The starting design was an antibody Fv of 220 residues, set against a bacterial deazaflavin-dependent oxidoreductase of the nitroreductase family. Its heavy chain rested on one target loop, while its light chain covered a helical surface and the loops beside it. Nothing was assayed, and every structure and effect on binding described here was predicted by a model.

Target sequence: MPEGSPGDQFLYLTTTGRKTGRPREIEIWFVASGGRYYVLAEHFHAAQWVKNLVRNPRVRVRVGGRTFGASARPLDPARDADAWQTAQRLAREKYGWGDGLPVELILDEASSGGGP

Starting design: VH: EVQLQESGPSLVKPSQTLSLTCSVTGDSVTSNKGSWIRKFPGNKLEYMGYIDRDGDTYYHPSLKSRISITRDTSKNQYYLQLNSVTTEDTATYYCASFTGAVWGAGTTVTVSS VL: DIVLTQSPATLSVTPGDSVSLSCRASQSVVNNLHWYQQKSHESPRLLIKYTNELLSGIPSRFSGSGSGTDFTLSINSVETEDFGMYFCQQTVTGSRTFGGGTKLEIK

Here is the predicted structure of the unmutated complex.
């Protein structure tokens, strides 16, 4: 997958502002597992970007200098226990912190013919 | 070695604001996250909230309308402010690292008229 | 908010006994369940993080197990220094809720 490497330090996540409809970009730590990306919300569902993506799960992801459309979903402790535990462990190993709400990012397939 | 120490009044009157200080040595408040926890009579613990490395906060929903957690990076201190206290706020107040690995000694606050 | 129910409320034992303390969560907490000890006139002390990861300096007679909603703290051969309060805490939500505690006391 040419989406950026696990060694990159930051991912840039753009959500749609749930009140304004405008793009909101944040710089955030991330981990990769099982062909998916995970970002962790320190403030859980109180985070504005989490509220945005719950309202509109279509997001943009910029990582490794490349930009992708993606679907975003906060993990559920009951249904997603394995992915939750894995994302937190990988974040702890990579950054020394993994105690947040994992949000799953599934990147759209790259288009070979698409322009910017 | 990281150490935390709470300070502030031991007696506060109902309807007043409780203000406590957590002094940190051996590490910086800008590189860590700080928490406030209290223990009620009867040995019940309540996680009140925390402040992260960027100065952003999370508060327990039951306290959100009257709690404030702040810091002063030049003094290397965290602060707790709890407005409009009642006798139900009588407790021992602790500051702790976010992970819970390091705790202050605690300070007992009585709310009484 | 997630409720953590600890049982029993009080457990009376003789030094040398082995004991198990229960923590049940109202919703899954994955493995984000931590155990604290608090002796009289002391601050809480973190014993175990993430269900079964013993902190440095904690005696090996302490262990943790469980997943999801059911968790156990075990003390193999209780020593006199172990008497006190034990609390579980969940960290899958920002509320970071504690259980009501179990008092371990001498019989």
């Amino acid at each position: 997958m040419p989406e950026g490497s696990p060694g990159d330090q930051f991912l840039y996540l753009t959500t749609t502002g749930r009140k304004t409809g405008r793009p909101r970009e944040i710089e955030i730590w991330f981990v990769a597992s099982g062909g998916r990306y995970y970002v962790l919300a320190e403030h859980f569902h109180a985070a504005q970007w989490v509220k945005n993506l719950v309202r509109n799960p279509r997001v943009r992801v910029r990582v490794g200098g490349r930009t992708f459309g993606a679907s975003a979903r906060p993990l559920d402790p009951a249904r997603d226990a394995d992915a939750w535990q894995t994302a937190q462990r990988l974040a702890r190993e990579k950054y020394g912190w993994g105690d947040g709400l994992p949000v799953e990012l599934i990147l759209d397939e790259a288009s070979s013919g698409g322009g910017p | 070695e990281v150490q935390l120490q709470e300070s502030g009044p031991s007696l506060v009157k109902p309807s007043q604001t409780l203000s406590l200080t957590c002094s940190v040595t051996g590490d910086s408040v800008t590189s860590n996250k700080g928490s406030w926890i209290r223990k009620f009579p009867g040995n019940k613990l309540e996680y009140m909230g925390y402040i992260d490395r960027d100065g952003d906060t999370y508060y327990h929903p039951s306290l959100k309308s009257r709690i404030s957690i702040t810091r002063d990076t030049s003094k290397n201190q965290y602060y707790l402010q709890l407005n409009s206290v009642t006798t139900e706020d009588t407790a021992t107040y602790y500051c702790a690292s976010f992970t819970g690995a390091v705790w202050g000694a605690g300070t007992t606050v009585t709310v009484s008229s | 908010d997630i409720v953590l129910t600890q049982s029993p409320a009080t457990l009376s034992v003789t030094p040398g006994d082995s004991v198990s303390l229960s923590c049940r969560a109202s919703q899954s907490v994955v493995n984000n369940l931590h155990w604290y000890q608090q002796k009289s006139h002391e601050s809480p002390r973190l014993l175990i993080k993430y269900t079964n990861e013993l902190l440095s300096g904690i005696p090996s007679r302490f262990s943790g197990s469980g997943s999801g909603t059911d968790f156990t703290l075990s003390i193999n051969s209780v020593e006199t220094e172990d008497f006190g309060m034990y609390f579980c805490q969940q960290t899958v939500t920002g509320s970071r809720t504690f259980g009501g505690g179990t008092k371990l006391e001498i019989k």

Binder residues carry the prefix H: or L: for the heavy or light chain, target residues carry none, and numbering is sequential along each chain. In the heavy chain, H:Lys33 formed a salt bridge with Glu42, and H:Tyr50 hydrogen-bonded to the Glu42 backbone while lying against His43. H:Asp52 hydrogen-bonded to His43, close to the like charge of Glu42, and H:Tyr58 rested on Ala46.

In the light chain, L:Ser28 lay against Pro77 and Ala78 and hydrogen-bonded to the Pro77 backbone. L:Val30 sat among Pro77 and the helical residues Ala81, Trp84 and Gln85, and L:Val92 also met Pro77 and Trp84. L:Asn31 leaned on Gln85, L:Asn32 hydrogen-bonded to Trp84 and Gln88, and L:Tyr50 lay along Arg92 and hydrogen-bonded to Asp99.

The first step, H:R53M in CDR-H2, was predicted to be neutral for binding. Neither the arginine nor the methionine made a lasting contact with the target, so the loss of charge probably had little to disturb. The starting design remained the parent sequence, the best design so far and the one to which the next mutation was applied.

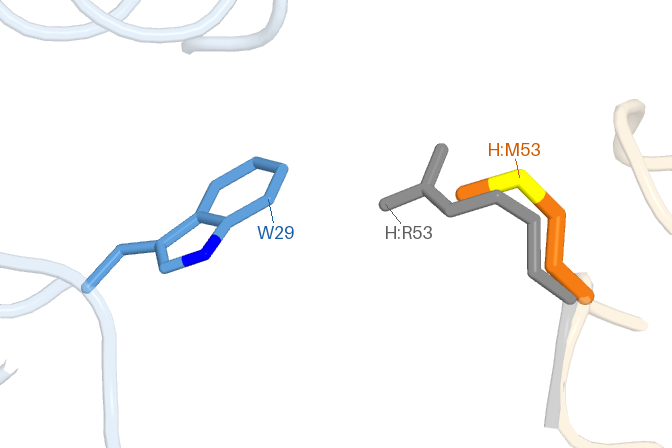
H:R53M is shown with Trp29, with the old side chain in gray, the new one in orange and the target residue in blue. Only one of the repeated predictions is pictured each time, with dashes for its possible hydrogen bonds; a bond that most other predictions lack is treated as absent in the text.

The binder bearing H:S31I, in CDR-H1, was modelled to hold the target about as well as the parent sequence. Isoleucine offered more nonpolar surface than serine, but neither found a steady partner on the target, and the mutation was not kept.

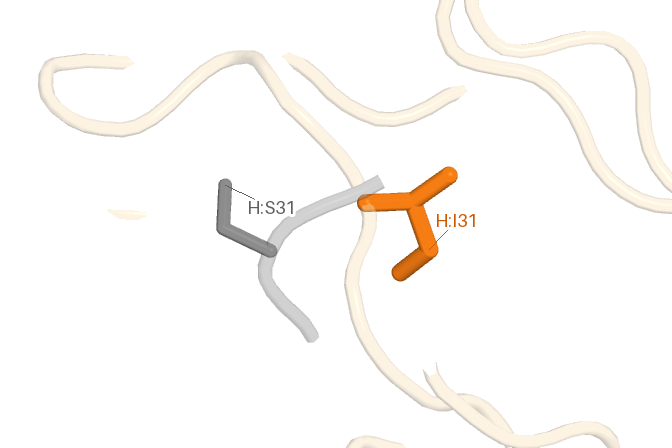
H:S31I is shown with the old binder laid onto the new pose and no target residue near enough to draw.

With L:V92L in CDR-L3, binding would probably have been severely compromised. The valine had fitted against Pro77 and Trp84, whereas the leucine variant could not be placed on the target with confidence. Since both residues are hydrophobic, the likely difficulty was the longer reach and different branching of leucine.

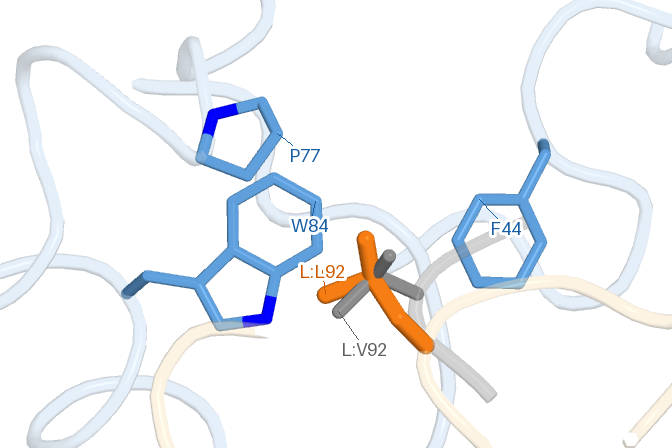
L:V92L is shown with Phe44, Pro77 and Trp84.

The binder with L:Y at this same position, the mutation L:V92Y, fell far short of the parent sequence in predicted binding. It too lacked a reliable pose. An aromatic ring can stack on proline or tryptophan, but the two results together suggested that the space beside Pro77 and Trp84 suited a side chain as compact as valine, which was retained.

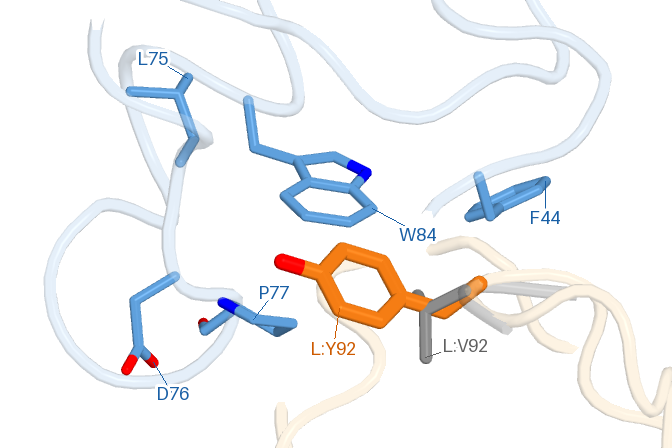
L:V92Y, laid onto the earlier design's pose, is shown with Phe44, Leu75, Asp76, Pro77 and Trp84.

The neighbouring mutation L:T91I was computed to have a neutral effect on binding. Threonine only grazed Phe44, and isoleucine did the same. The added hydrophobic bulk gained no real packing, and the parent sequence stood.

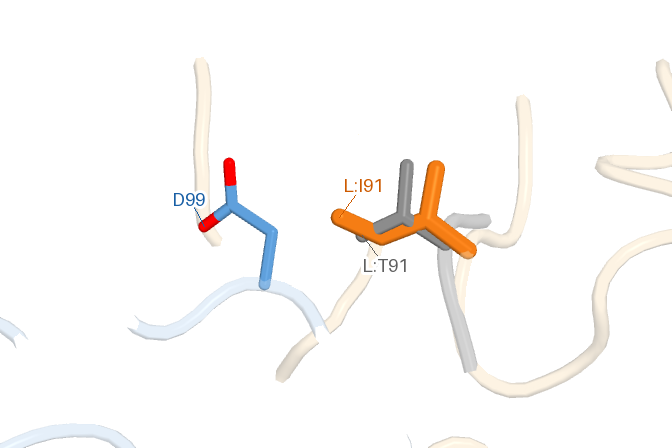
L:T91I is shown with Asp99.

The binder carrying L:Y50D, in CDR-L2, was expected to bind about as tightly as the parent sequence. Aspartate gave up the packing of tyrosine against Arg92 and its hydrogen bond to Asp99, and formed a salt bridge with Arg92 instead. It also brought a negative charge close to that of Asp99. Gain and cost plausibly cancelled, and the tyrosine stayed.

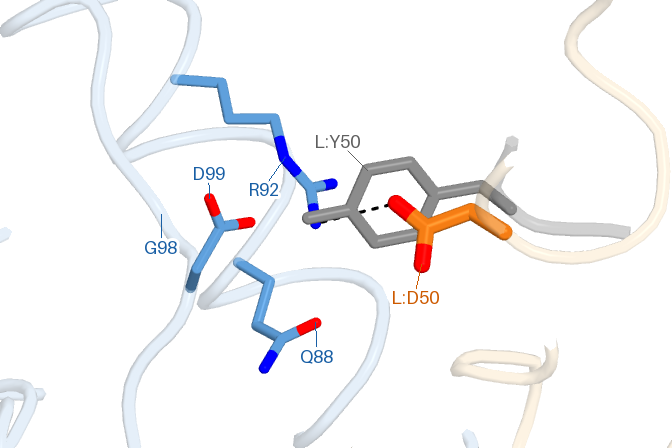
L:Y50D is shown with Gln88, Arg92, Gly98 and Asp99.

Introducing L:N32E into CDR-L1 would probably have weakened binding greatly. The asparagine had hydrogen-bonded to Trp84 and Gln88, and the glutamate variant had no dependable pose. Glutamate is longer, is charged and cannot donate a hydrogen bond from its side chain, any of which might have made it a poor substitute.

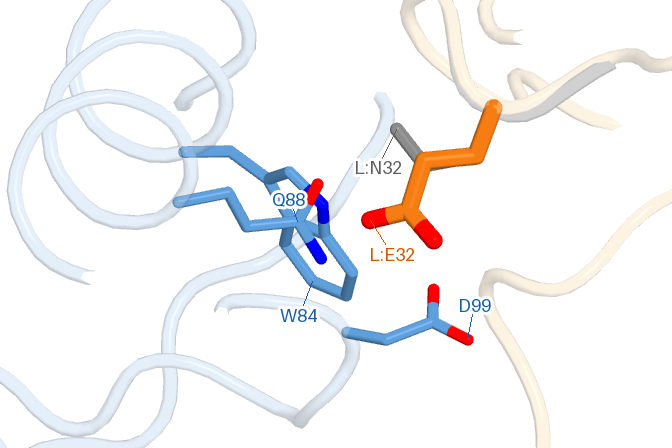
L:N32E, laid onto the earlier design's pose, is shown with Trp84, Gln88 and Asp99.

The binder with L:V30E, in the same loop, was predicted to underperform the parent sequence by a wide margin. Valine had nestled among Pro77, Ala81, Trp84 and Gln85, but with glutamate the placement of the binder became uncertain. Burying a carboxylate against this largely nonpolar patch would be costly, which probably contributed to the loss.

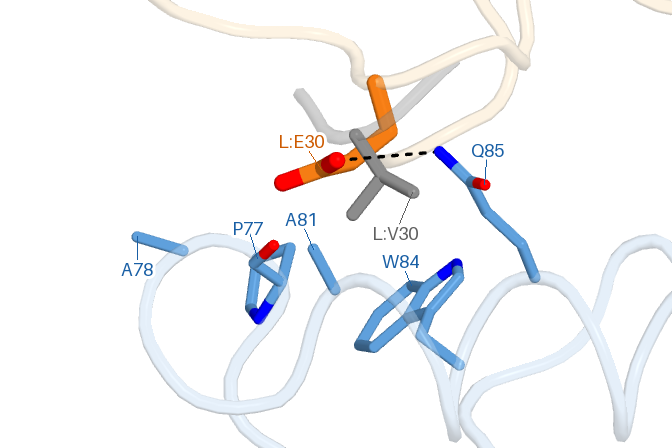
L:V30E is shown with Pro77, Ala78, Ala81, Trp84 and Gln85.

For predicted binding, L:G94N in CDR-L3 was beneficial. Glycine, having no side chain, had made only glancing contact with Phe44. Asparagine lay against that residue and hydrogen-bonded to the backbone of His43. Loops often leave backbone groups free to pair with an amide, and this added hold was the likely source of the gain. The variant became the parent sequence.

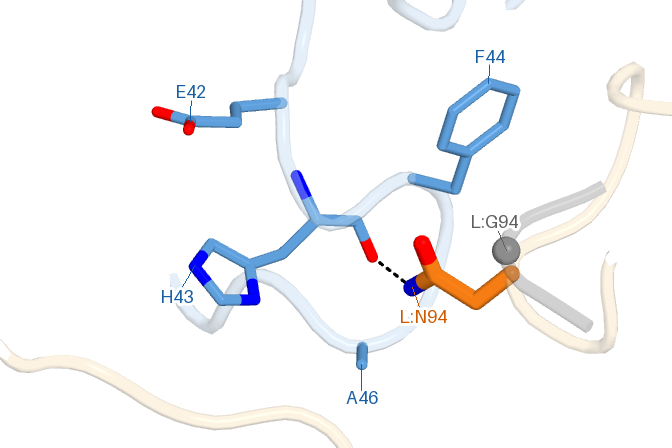
L:G94N is shown with Glu42, His43, Phe44 and Ala46.

On this background, the binder bearing H:Y50R in CDR-H2 was modelled to bind about as well as the parent sequence. In the parent, the tyrosine both rested on His43 and hydrogen-bonded to it. Arginine replaced these contacts with a hydrogen bond to the Glu42 backbone, without forming a salt bridge. The exchange appeared roughly even and was not adopted.

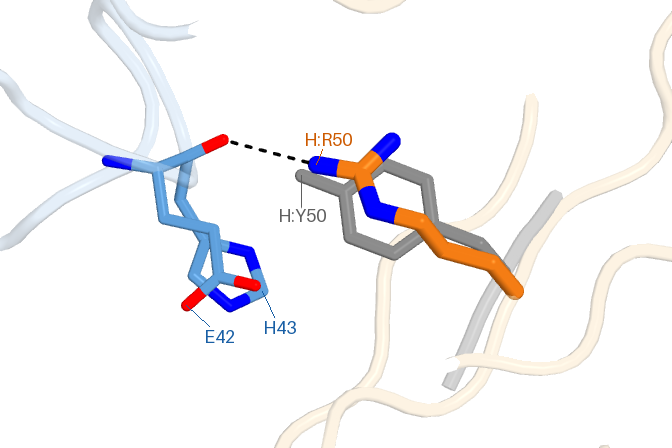
H:Y50R is shown with Glu42 and His43.

Had L:N32Y been adopted, binding would probably have suffered heavily. No trustworthy pose emerged in place of the one in which asparagine bonded to Trp84 and Gln88. Tyrosine can form hydrogen bonds, but its hydroxyl lies at the far end of a bulky ring. As with glutamate, a mismatch in reach was a reasonable inference.

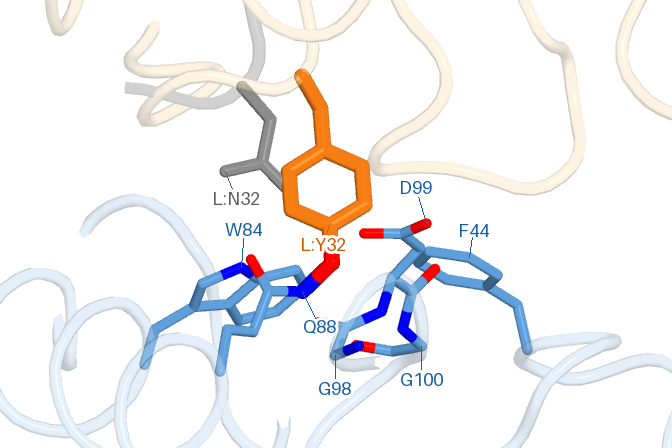
L:N32Y is shown with Phe44, Trp84, Gln88, Gly98, Asp99 and Gly100.

The binder with L:T93S, in CDR-L3, roughly matched the parent sequence in computed binding. Both side chains merely brushed Phe44, so the methyl group of threonine seemed dispensable. Elsewhere, the hydrogen bond between L:Asn32 and Trp84 disappeared without evident cost. The mutation was not carried forward.

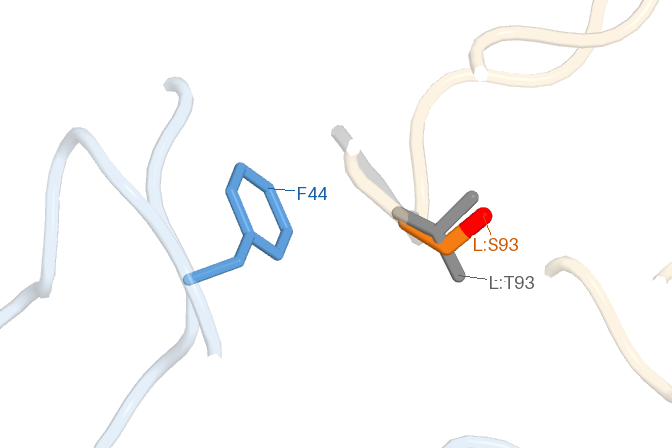
L:T93S is shown with Phe44.

The next step, L:N32T, was predicted to be strongly detrimental to binding. Threonine scarcely reached Trp84 and Gln88 and hydrogen-bonded to neither. A shorter polar residue had thus fared poorly, as had the longer glutamate and tyrosine, which suggested that the site depended on the particular length and amide group of asparagine.

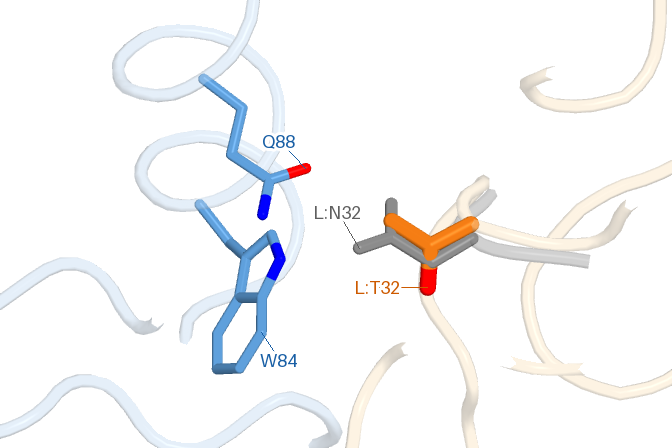
L:N32T is shown with Trp84 and Gln88.

The binder carrying H:D56L, in CDR-H2, was expected to grip the target much as the parent sequence did. Aspartate and leucine each made only marginal contact with His43, consistent with a peripheral position tolerant of either chemistry. The bond between L:Asn32 and Trp84 was again lost, and the parent sequence was unchanged.

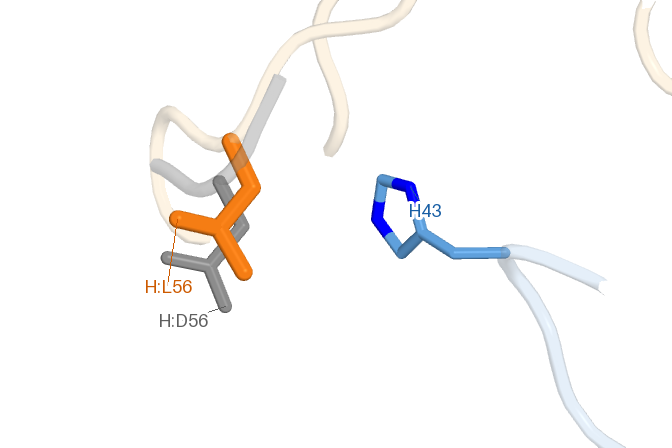
H:D56L is shown with His43.

With H:Y50F, binding would probably have been left essentially untouched. Removing the hydroxyl eliminated the hydrogen bond to His43, while the ring stayed against that residue. Taken with the arginine variant, this implied that the hydrogen bond contributed little. The tyrosine was retained.

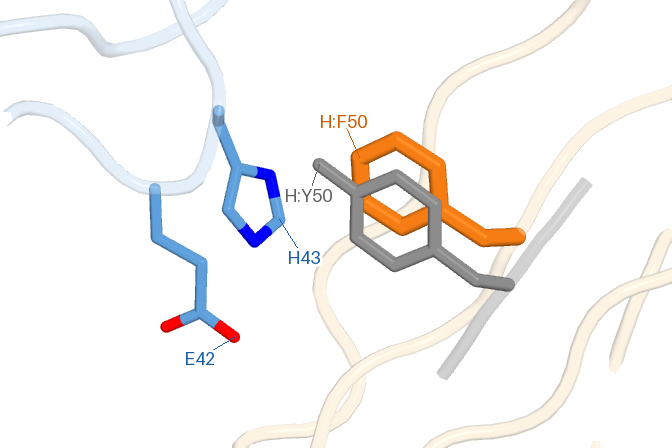
H:Y50F is shown with Glu42 and His43.

The binder with L:V30I underperformed the parent sequence in modelled binding. Isoleucine kept the contacts of valine with Pro77, Ala81, Trp84 and Gln85, but L:Ser28 no longer lay against Ala78, and L:Asn32 lost its bond to Trp84. The extra carbon may have nudged CDR-L1 out of a close fit. The penalty was milder than that of glutamate, as would suit a small nonpolar site.

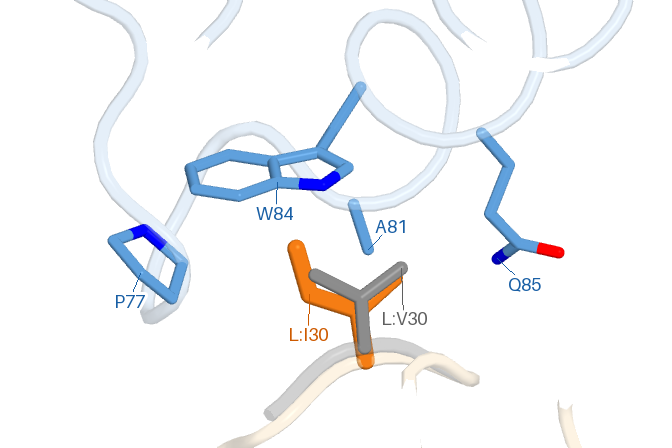
L:V30I is shown with Pro77, Ala81, Trp84 and Gln85.

In CDR-H3, H:F98R was computed to be beneficial for binding. Neither phenylalanine nor arginine was in sustained contact with the target, so the contacts did not explain the improvement. The mutation joined L:G94N in the parent sequence.

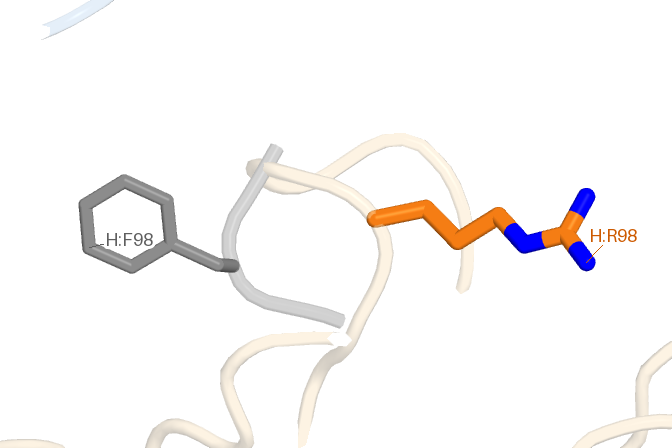
H:F98R is shown with the old binder laid onto the new pose and no target residue near enough to draw.

The binder bearing L:N31R, in CDR-L1, was predicted to hold the target far less well than this parent sequence. Arginine leaned on Gln85 as asparagine had, but L:Ser28 lost its packing against Pro77, and L:Asn32 its bond to Trp84. That bond had also vanished in neutral steps, so its loss alone was an unlikely cause. The long, charged side chain may have unsettled the seating of the loop more broadly, and it was not kept.

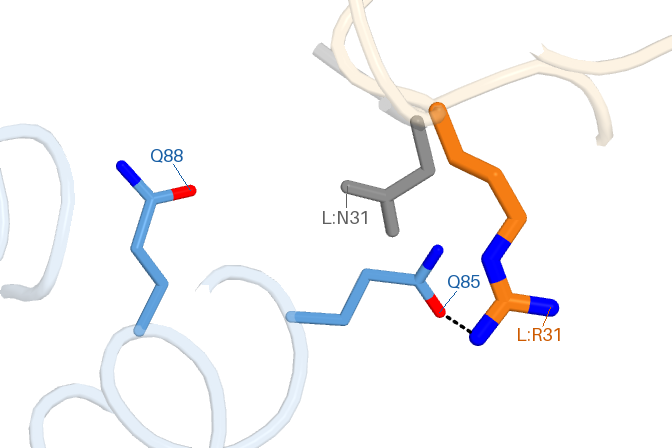
L:N31R is shown with Gln85 and Gln88.

The best design overall was L:G94N/H:F98R. It was predicted to bind far better than the starting design, and its interface was modelled with confidence.

Final design: VH: EVQLQESGPSLVKPSQTLSLTCSVTGDSVTSNKGSWIRKFPGNKLEYMGYIDRDGDTYYHPSLKSRISITRDTSKNQYYLQLNSVTTEDTATYYCASRTGAVWGAGTTVTVSS VL: DIVLTQSPATLSVTPGDSVSLSCRASQSVVNNLHWYQQKSHESPRLLIKYTNELLSGIPSRFSGSGSGTDFTLSINSVETEDFGMYFCQQTVTNSRTFGGGTKLEIK

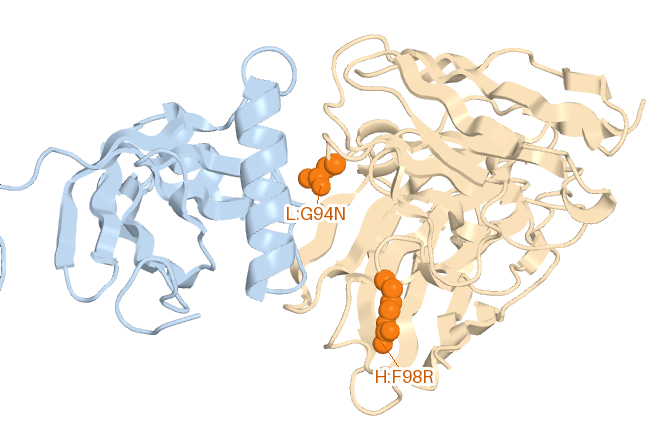
The whole final complex is shown with the target in pale blue, the binder in pale orange and the side chains of L:G94N/H:F98R as orange spheres.

Taken together, the predictions favored a binder that met the surface from Pro77 to Gln88 with compact, closely fitted side chains. This meant valine at L:30 and L:92 against Pro77 and Trp84, and asparagine at L:32 to bond with Trp84 and Gln88, with L:Asn31 against Gln85 and the unmutated L:Ser28 beside Pro77. The changes to avoid were added bulk at either valine, even by a single carbon, a negative charge at L:30, arginine at L:31, and longer or shorter substitutes for L:Asn32.

At the loop from Glu42 to Phe44, the predictions favored asparagine over glycine at L:94, where it reached both the His43 backbone and Phe44. H:Lys33 and H:Asp52 kept their polar contacts with Glu42 and His43, although their importance was never tested. H:50 accepted tyrosine, phenylalanine or arginine, just as L:50 accepted tyrosine or aspartate beside Arg92 and Asp99. Other mutations at positions with little or no target contact made no clear difference, apart from arginine at H:98, which was favored for reasons the contacts did not reveal.